User: The target is the SseB protein N-terminal domain-containing protein from Mycobacteriaceae.

Target sequence: MKVFYSTPFGDTKDGRQKVFLLERDGVRYVPVFRSLDSMKAFYERMNRAAYMVLEGDVKTVMDTNRSIELMRSTGIVIDPCGDDPVEIPPTA

Starting nanobody, numbered sequentially along its chain: QVQLQESGGGLVQPGSSLRLSCAASGFTFSSYYMHWVRQAPGKGPEWVSIISSNGSSTNYATSVKGRFSISRDNPSKTLYLQMNSLRPEDSAVYYCARNQYPYTPPDSPGGFMAYRGQGTQVTVSS

A model of the two together, with the target as the first chain:
């Protein structure tokens, strides 16, 4: 499955540095999106300034999380603000 | 339809405690983060606290941290706010609110807040 995503670290339009992750019940998730429109709407709601548009699959995003110490306990959620979110838990 | 009904407010002296309740219906209560928000006369709404869907994680506004405690009972579909060491500045209408989505931004806990009840008045007067 092809997904759109960005890096989790970035800035808001008013200049605050922020980690653009989501949380559910104590677990953090990288948001990824089935469509570019969904991604743009999400980051507009989060007031994110500039961001990269990356394309890949869930495996690539998980491999990236594992390569970053702060992200190793972070899962993935596909379309977290949509009608059919898919949650992928972090791997031990 | 999402329905939220707050209760337990009243007139108390500084230093007193109060426990607010919020009865929820019309949605799967255990699937959503819940919030408390307050609004004093002539001011905008102020986010107070958030609790995760299973109750395992909480966060508070700096102004109430250490004095207020949010909790929930999922079987009875009830949200609570225990308010200790009340101050005149805590006087407001208190609302419970449901998160719009199951997920929340941890750096902005009130950012996905939606749907609120009618509120309950808390007045702290010396």
């Amino acid at each position: 499955m092809k997904v759109f995503y960005s890096t989790p670290f970035g800035d808001t339009k008013d200049g605050r540095q922020k980690v653009f992750l989501l949380e559910r019940d104590g677990v953090r998730y990288v948001p990824v999106f089935r469509s570019l429109d969904s991604m743009k709407a999400f980051y507009e709601r989060m007031n994110r300034a500039a961001y990269m548009v990356l394309e890949g699959d869930v495996k690539t995003v998980m491999d990236t999380n594992r390569s970053i110490e702060l992200m190793r306990s972070t899962g993935i959620v596909i379309d977290p603000c949509g009608d059919d979110p898919v949650e992928i838990p972090p791997t031990a | 339809q999402v329905q939220l009904q707050e209760s337990g407010g009243g007139l108390v002296q500084p230093g007193s405690s109060l426990r607010l309740s919020c009865a929820a219906s019309g949605f799967t209560f255990s699937s959503y983060y819940m919030h408390w928000v307050r609004q004093a006369p002539g001011k905008g709404p102020e986010w107070v606290s958030i609790i995760s869907s299973n109750g395992s994680s909480t966060n508070y506004a700096t102004s109430v941290k250490g004095r207020f405690s949010i909790s929930r009972d999922n079987p009875s579909k009830t949200l609570y706010l225990q308010m200790n060491s009340l101050r005149p500045e805590d006087s407001a209408v208190y609302y419970c609110a449901r998160n719009q989505y199951p997920y929340t931004p941890p750096d902005s806990p009130g950012g996905f807040m939606a749907y609120r009840g009618q509120g309950t008045q808390v007045t702290v007067s010396s």

Expert: Every structure and binding effect here is a computed prediction, not a measurement.

User: The first round mutates the binder from S to N at position 53 and Y to V at position 101. The S53 backbone hydrogen-bonds to target D25, while Y101 hydrogen-bonds to target R45 and rests against C81. Is binding lost with these mutations?

Expert: Yes, predicted binding falls far below that of the starting design, which remains the running best. No reliable pose emerges. Valine lacks tyrosine's reach and hydroxyl, a plausible cost, but either mutation could be responsible.

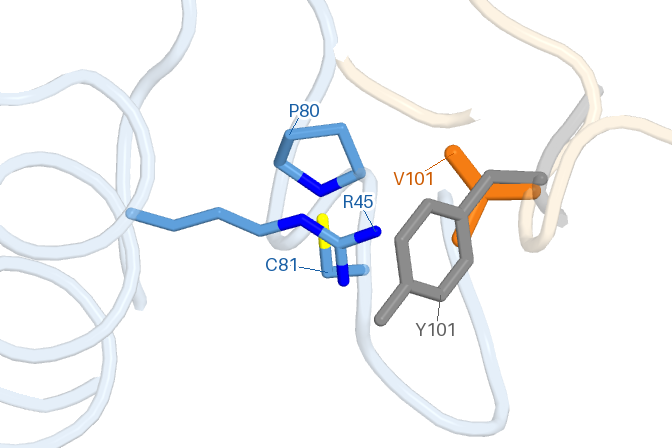
Y to V at position 101 near target R45, P80 and C81, with the old side chain gray, the new one orange and target residues blue. Each close-up shows one of several predicted models, with close polar atoms joined by dashes; the discussion ignores those that don't recur across predictions.

User: Binder S52, in CDR2, only grazes target D25. Should I expect S to N at position 52 to boost binding?

Expert: No, expect a steep decline, with the binder's placement uncertain. So faint a contact hardly explains this, though there may be little room for a larger side chain.

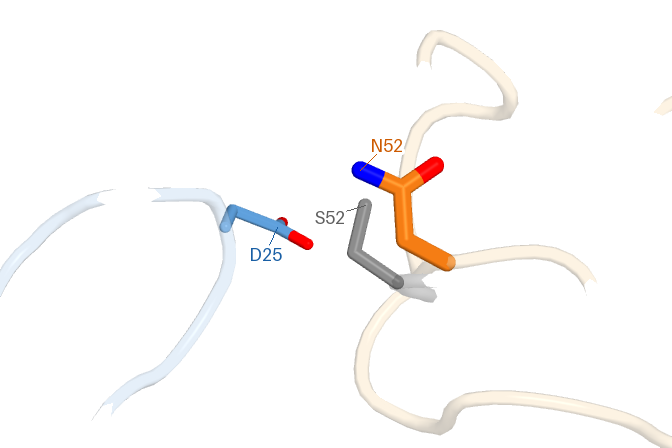
S to N at position 52, beside target D25.

User: Is Y to Q at position 101, replacing the CDR3 ring that meets target R45 and C81, likely to be harmful to binding?

Expert: Yes, likely very harmful, and no dependable complex is predicted. Glutamine can still form hydrogen bonds, so this lone mutation suggests that polarity is insufficient without tyrosine's length or flat surface.

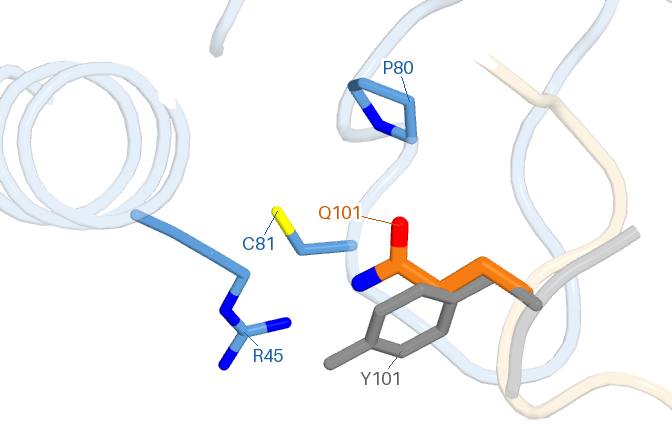
Y to Q at position 101, with target R45, P80 and C81.

User: Next come Y to F at position 33 and F to L at position 112. Binder Y33 lies against target R24 and hydrogen-bonds to the D25 backbone; binder F112 contacts target L22, R45, M46 and C81. Is binding lost with this pair?

Expert: Yes, modelled binding declines sharply, leaving no trustworthy pose. One mutation removes a hydrogen-bonding hydroxyl and the other shrinks a side chain covering a largely hydrophobic patch. Either or both may matter.

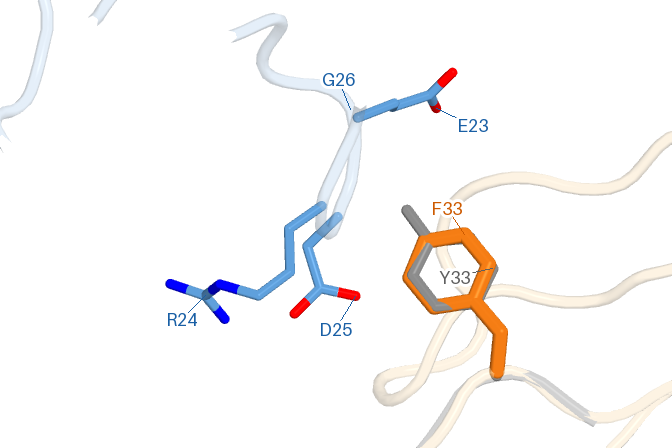
Y to F at position 33, overlaid on the earlier pose, with target E23, R24, D25 and G26.

User: Binder N54 leans on target D25 and bonds to it through its own backbone, while binder Y101 meets target R45 and C81. Should I expect N to K at position 54 with Y to L at position 101 to boost binding?

Expert: No, expect a large decline and an unresolved binding mode. Lysine could in principle pair with aspartate, and leucine is hydrophobic, but together they apparently cannot replace the original fit. Their separate effects are unknown.

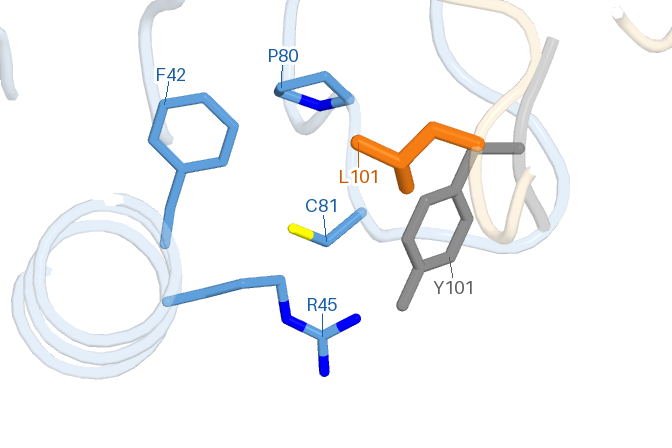
Y to L at position 101, with target F42, R45, P80 and C81.

User: Binder P102 only brushes target E23 and R24. Is P to V at position 102 likely to be harmful?

Expert: Yes, likely very harmful to binding, with no convincing pose. The contacts offer little explanation; proline's restricted backbone may help shape CDR3 in a way valine does not.

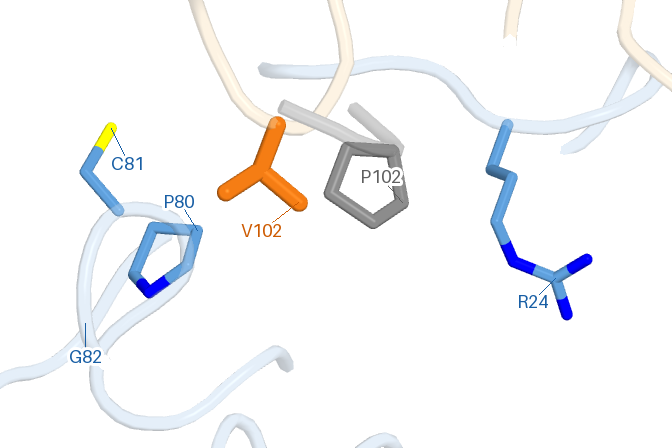
P to V at position 102, overlaid on the earlier pose, with target R24, P80, C81 and G82.

User: Is binding lost with S to D at position 52, where the serine just reaches target D25?

Expert: Yes, predicted binding declines, though less severely than with asparagine, and the pose is uncertain. Repulsion from target D25 cannot be the whole story, since the neutral replacement fares worse. Added size could account for both.

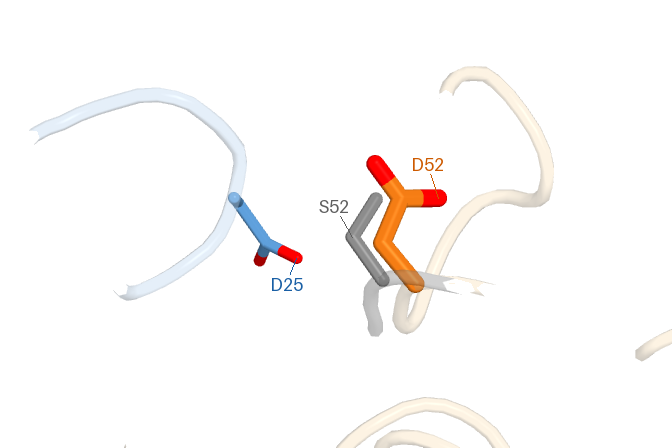
S to D at position 52, beside target D25.

User: Binder Y33 engages target R24 and the D25 backbone, and binder D107 hydrogen-bonds to the backbone of target V19. Should I expect Y to W at position 33 with D to L at position 107 to boost binding?

Expert: No, expect a major decline, with no credible placement. Tryptophan changes the ring's size and bonding geometry, and leucine's side chain cannot hydrogen-bond, so two links to the target backbone may be at risk.

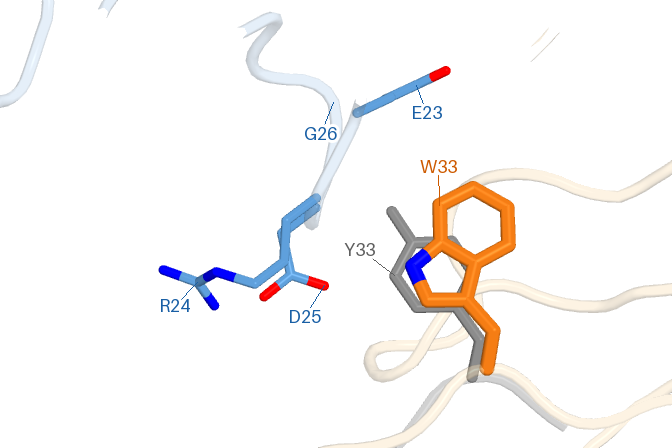
Y to W at position 33, with target E23, R24, D25 and G26.

User: This round pairs S to K at position 52 with S to T at position 108. The first serine skims target D25, and the second hydrogen-bonds to target K18. Is that likely to be harmful?

Expert: Yes, likely very harmful, and the modelled complex is unreliable. A third larger residue at position 52 fits the idea of limited room, although threonine's extra methyl group could also interfere.

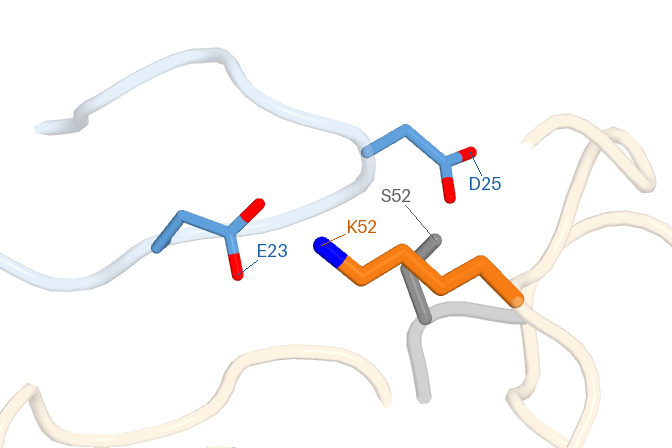
S to K at position 52, with target E23 and D25.

User: Binder Y103 nestles among target L22, R24, Y29, V77, P80 and E87, hydrogen-bonding to E87, while binder Y101 meets target R45 and C81. Is binding lost with Y to D at position 101 and Y to R at position 103?

Expert: Yes, computed binding drops heavily, and no clear pose remains. Trading both rings for charged groups probably sacrifices much of the loop's packing, whatever salt bridges might seem available.

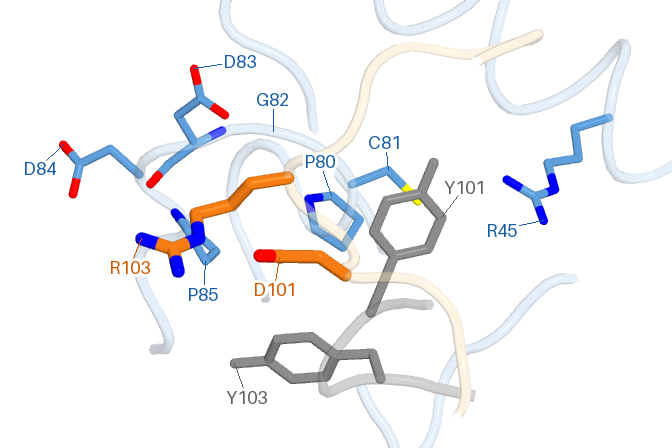
Y to R at position 103 and Y to D at position 101, overlaid on the earlier pose, with target R45, P80, C81, G82, D83, D84 and P85.

User: Should I expect Y to H at position 33, replacing the CDR1 tyrosine against target R24 and D25, to boost binding?

Expert: No, expect a sharp decline, without a settled pose. Histidine is aromatic and polar but shorter, so it may be unable both to cover target R24 and to reach the D25 backbone.

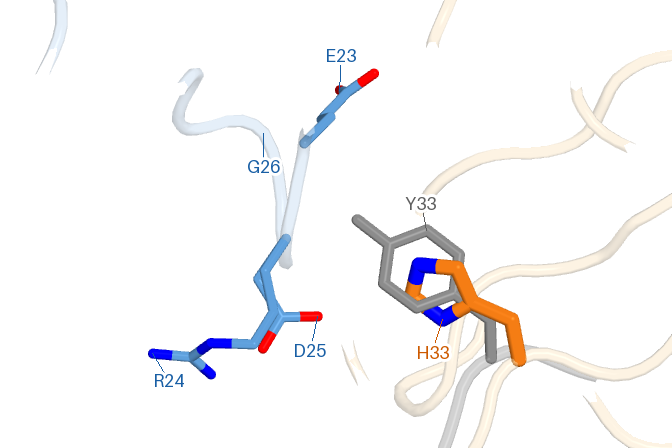
Y to H at position 33, with target E23, R24, D25 and G26.

User: Is Y to M at position 101, where tyrosine contacts target R45 and C81, likely to be harmful?

Expert: Yes, likely very harmful, and new contacts cannot be assigned with confidence. Neither hydrophobic methionine nor polar glutamine substitutes, suggesting that this site favors a rigid ring tipped with a hydroxyl.

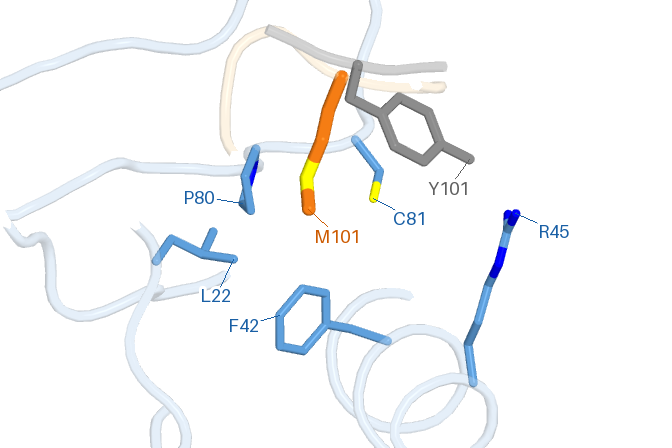
Y to M at position 101, with target L22, F42, R45, P80 and C81.

User: Is binding lost with Y to R at position 103 alone, replacing the ring amid target L22, R24, Y29, V77, P80 and E87?

Expert: Yes, predicted binding declines greatly even with binder Y101 intact, and the pose is doubtful. Arginine probably fills this partly hydrophobic site poorly and brings positive charge near target R24.

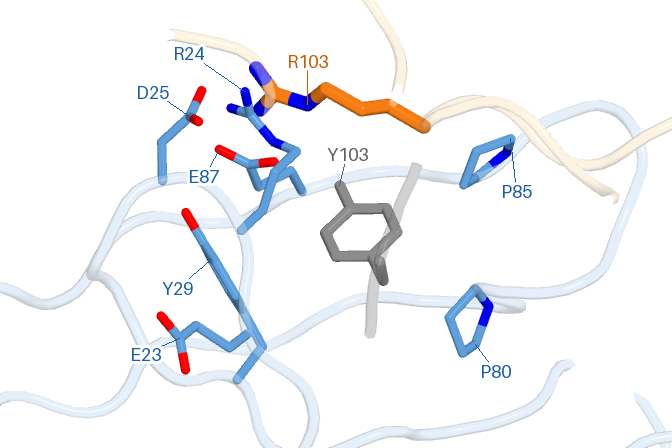
Y to R at position 103, overlaid on the earlier pose, with target E23, R24, D25, Y29, P80, P85 and E87.

User: Binder S56 scarcely meets target D25, whereas binder F112 sits against target L22, R45, M46 and C81. Should I expect S to N at position 56 with F to M at position 112 to boost binding?

Expert: No, expect a large decline and no secure placement, so the starting design is still the running best. Flexible methionine may cover the patch less well than a ring, but the mutation at position 56 could contribute too.

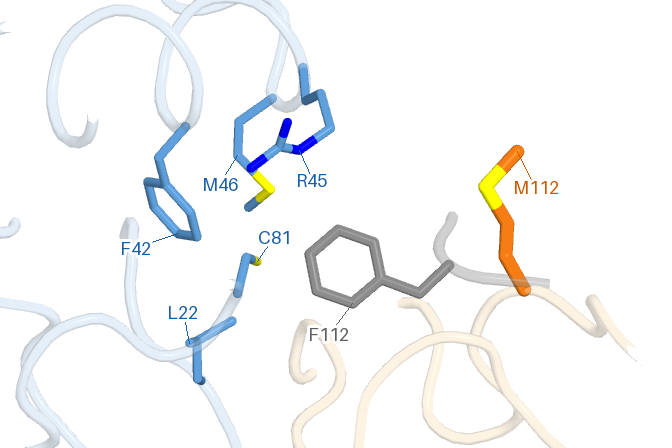
F to M at position 112, with target L22, F42, R45, M46 and C81.

User: Binder P106 rests against target L22, E23 and R28. Is P to V at position 106 likely to be harmful?

Expert: No, likely beneficial, and this becomes the running best. V106 keeps the contacts with target L22 and R28, exchanges E23 for L21, and forms a backbone-to-backbone hydrogen bond with L21. Proline has no backbone NH to donate, so valine plausibly lets CDR3 pair more fully with the target chain while retaining hydrophobic packing.

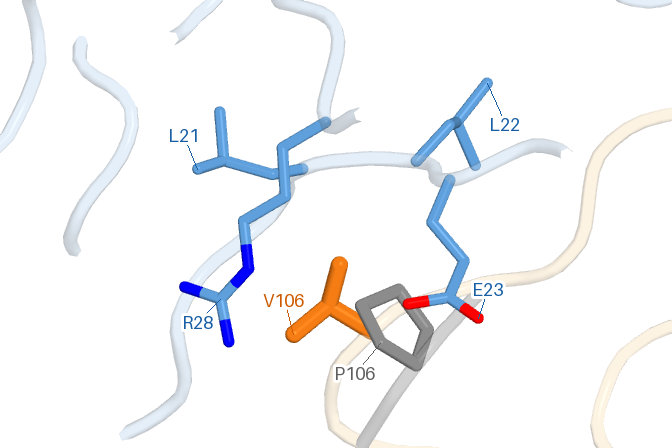
P to V at position 106, with target L21, L22, E23 and R28.

User: Binder S31, in CDR1, has no consistent target contact. With V106 carried forward, is binding lost with S to D at position 31?

Expert: No, it's predicted to be preserved at about the same level. Aspartate finds no lasting partner either, which probably explains the indifference. The running best keeps S31.

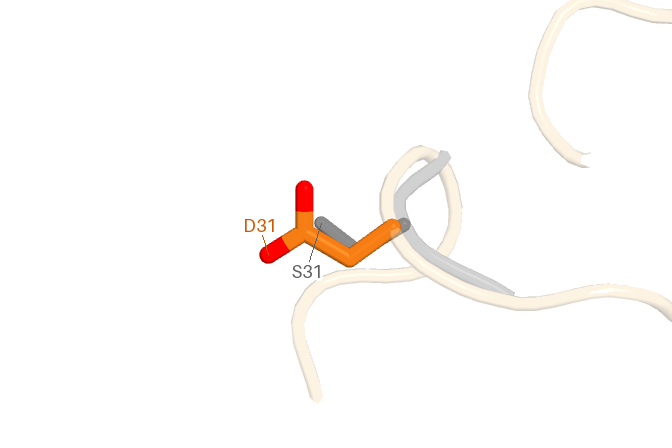
S to D at position 31, with no target residue near enough to draw.

User: Binder Q100 hydrogen-bonds to target R45, and binder T104 lies against target E23, the two backbones hydrogen-bonded. Should I expect Q to E at position 100 with T to I at position 104 to boost binding?

Expert: No, expect a decline, so the running best is unchanged. E100 forms a salt bridge with target R45 and I104 keeps both interactions with target E23, but binder P105 loses contact with target L22. The cause is unclear; a salt bridge may not repay the cost of stripping water from its charges.

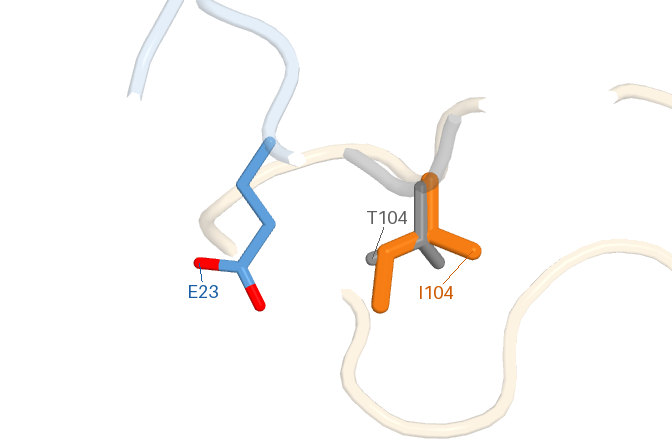
T to I at position 104, beside target E23.

User: Binder P102 lightly touches target E23 and R24, and binder T104 has its packing and backbone bond with target E23. Is P to K at position 102 with T to I at position 104 likely to be harmful?

Expert: No, likely beneficial, and both mutations join the running best. K102 only grazes target R24 and P85, while I104 preserves the interactions with target E23. Binder Y103 gains contact with target P85, although binder P105 loses target L22 and binder F112 loses target L22 and C81.

The loop may settle into a better overall fit, but neither mutation is tested alone, so neither earns sole credit. Proline is evidently dispensable at position 102 in this setting. The P105 contact also vanishes in the previous round, making its loss a weak explanation for that decline.

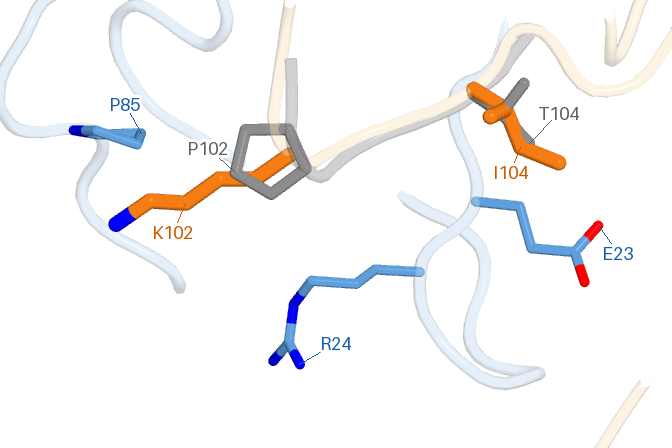
T to I at position 104 and P to K at position 102, with target E23, R24 and P85.

User: The backbone of binder S53 hydrogen-bonds to target D25. Is binding lost with S to A at position 53?

Expert: Yes, predicted binding falls far below the running best, with no reliable pose. Alanine could make the same backbone bond, so that contact does not explain it. The serine hydroxyl may help hold CDR2 in shape.

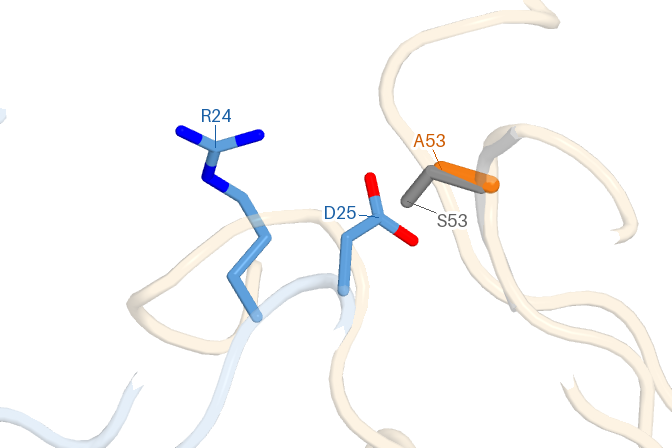
S to A at position 53, overlaid on the earlier pose, with target R24 and D25.

User: Which design is best overall?

Expert: It carries P to V at position 106, P to K at position 102 and T to I at position 104. It is predicted to bind far better than the start, with a confidently modelled interface.

Final sequence: QVQLQESGGGLVQPGSSLRLSCAASGFTFSSYYMHWVRQAPGKGPEWVSIISSNGSSTNYATSVKGRFSISRDNPSKTLYLQMNSLRPEDSAVYYCARNQYKYIPVDSPGGFMAYRGQGTQVTVSS

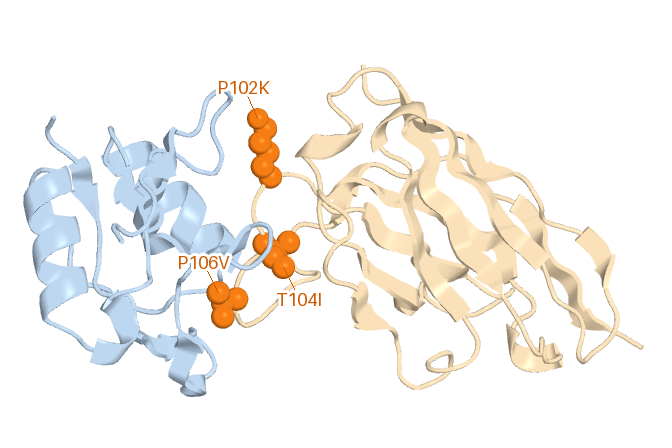
The whole final complex, with the target pale blue, the binder pale orange and side chains that differ from the start as orange spheres.

User: What does this target want from a binder?

Expert: The predictions favor a CDR3 that combines aromatic packing with backbone pairing. Tyrosine suits position 101, against target R45 and C81, and position 103, in the site around target L22, Y29 and E87. Binder I104 and V106 pair with the backbones of target E23 and L21, with valine preferred to proline at 106, and lysine is accommodated at 102 alongside them. Binder F112 supplies a ring against target R45 and M46, while polar D107 and S108 reach target V19 and K18, though these three binder positions change only in paired mutations.

Around target R24 and D25, the predictions favor binder Y33 and small serines at 52 and 53, with N54 also making contact. They argue against replacing the interface tyrosines, enlarging position 52, removing the hydroxyl at 53, or adding a charge merely because an opposite one lies nearby.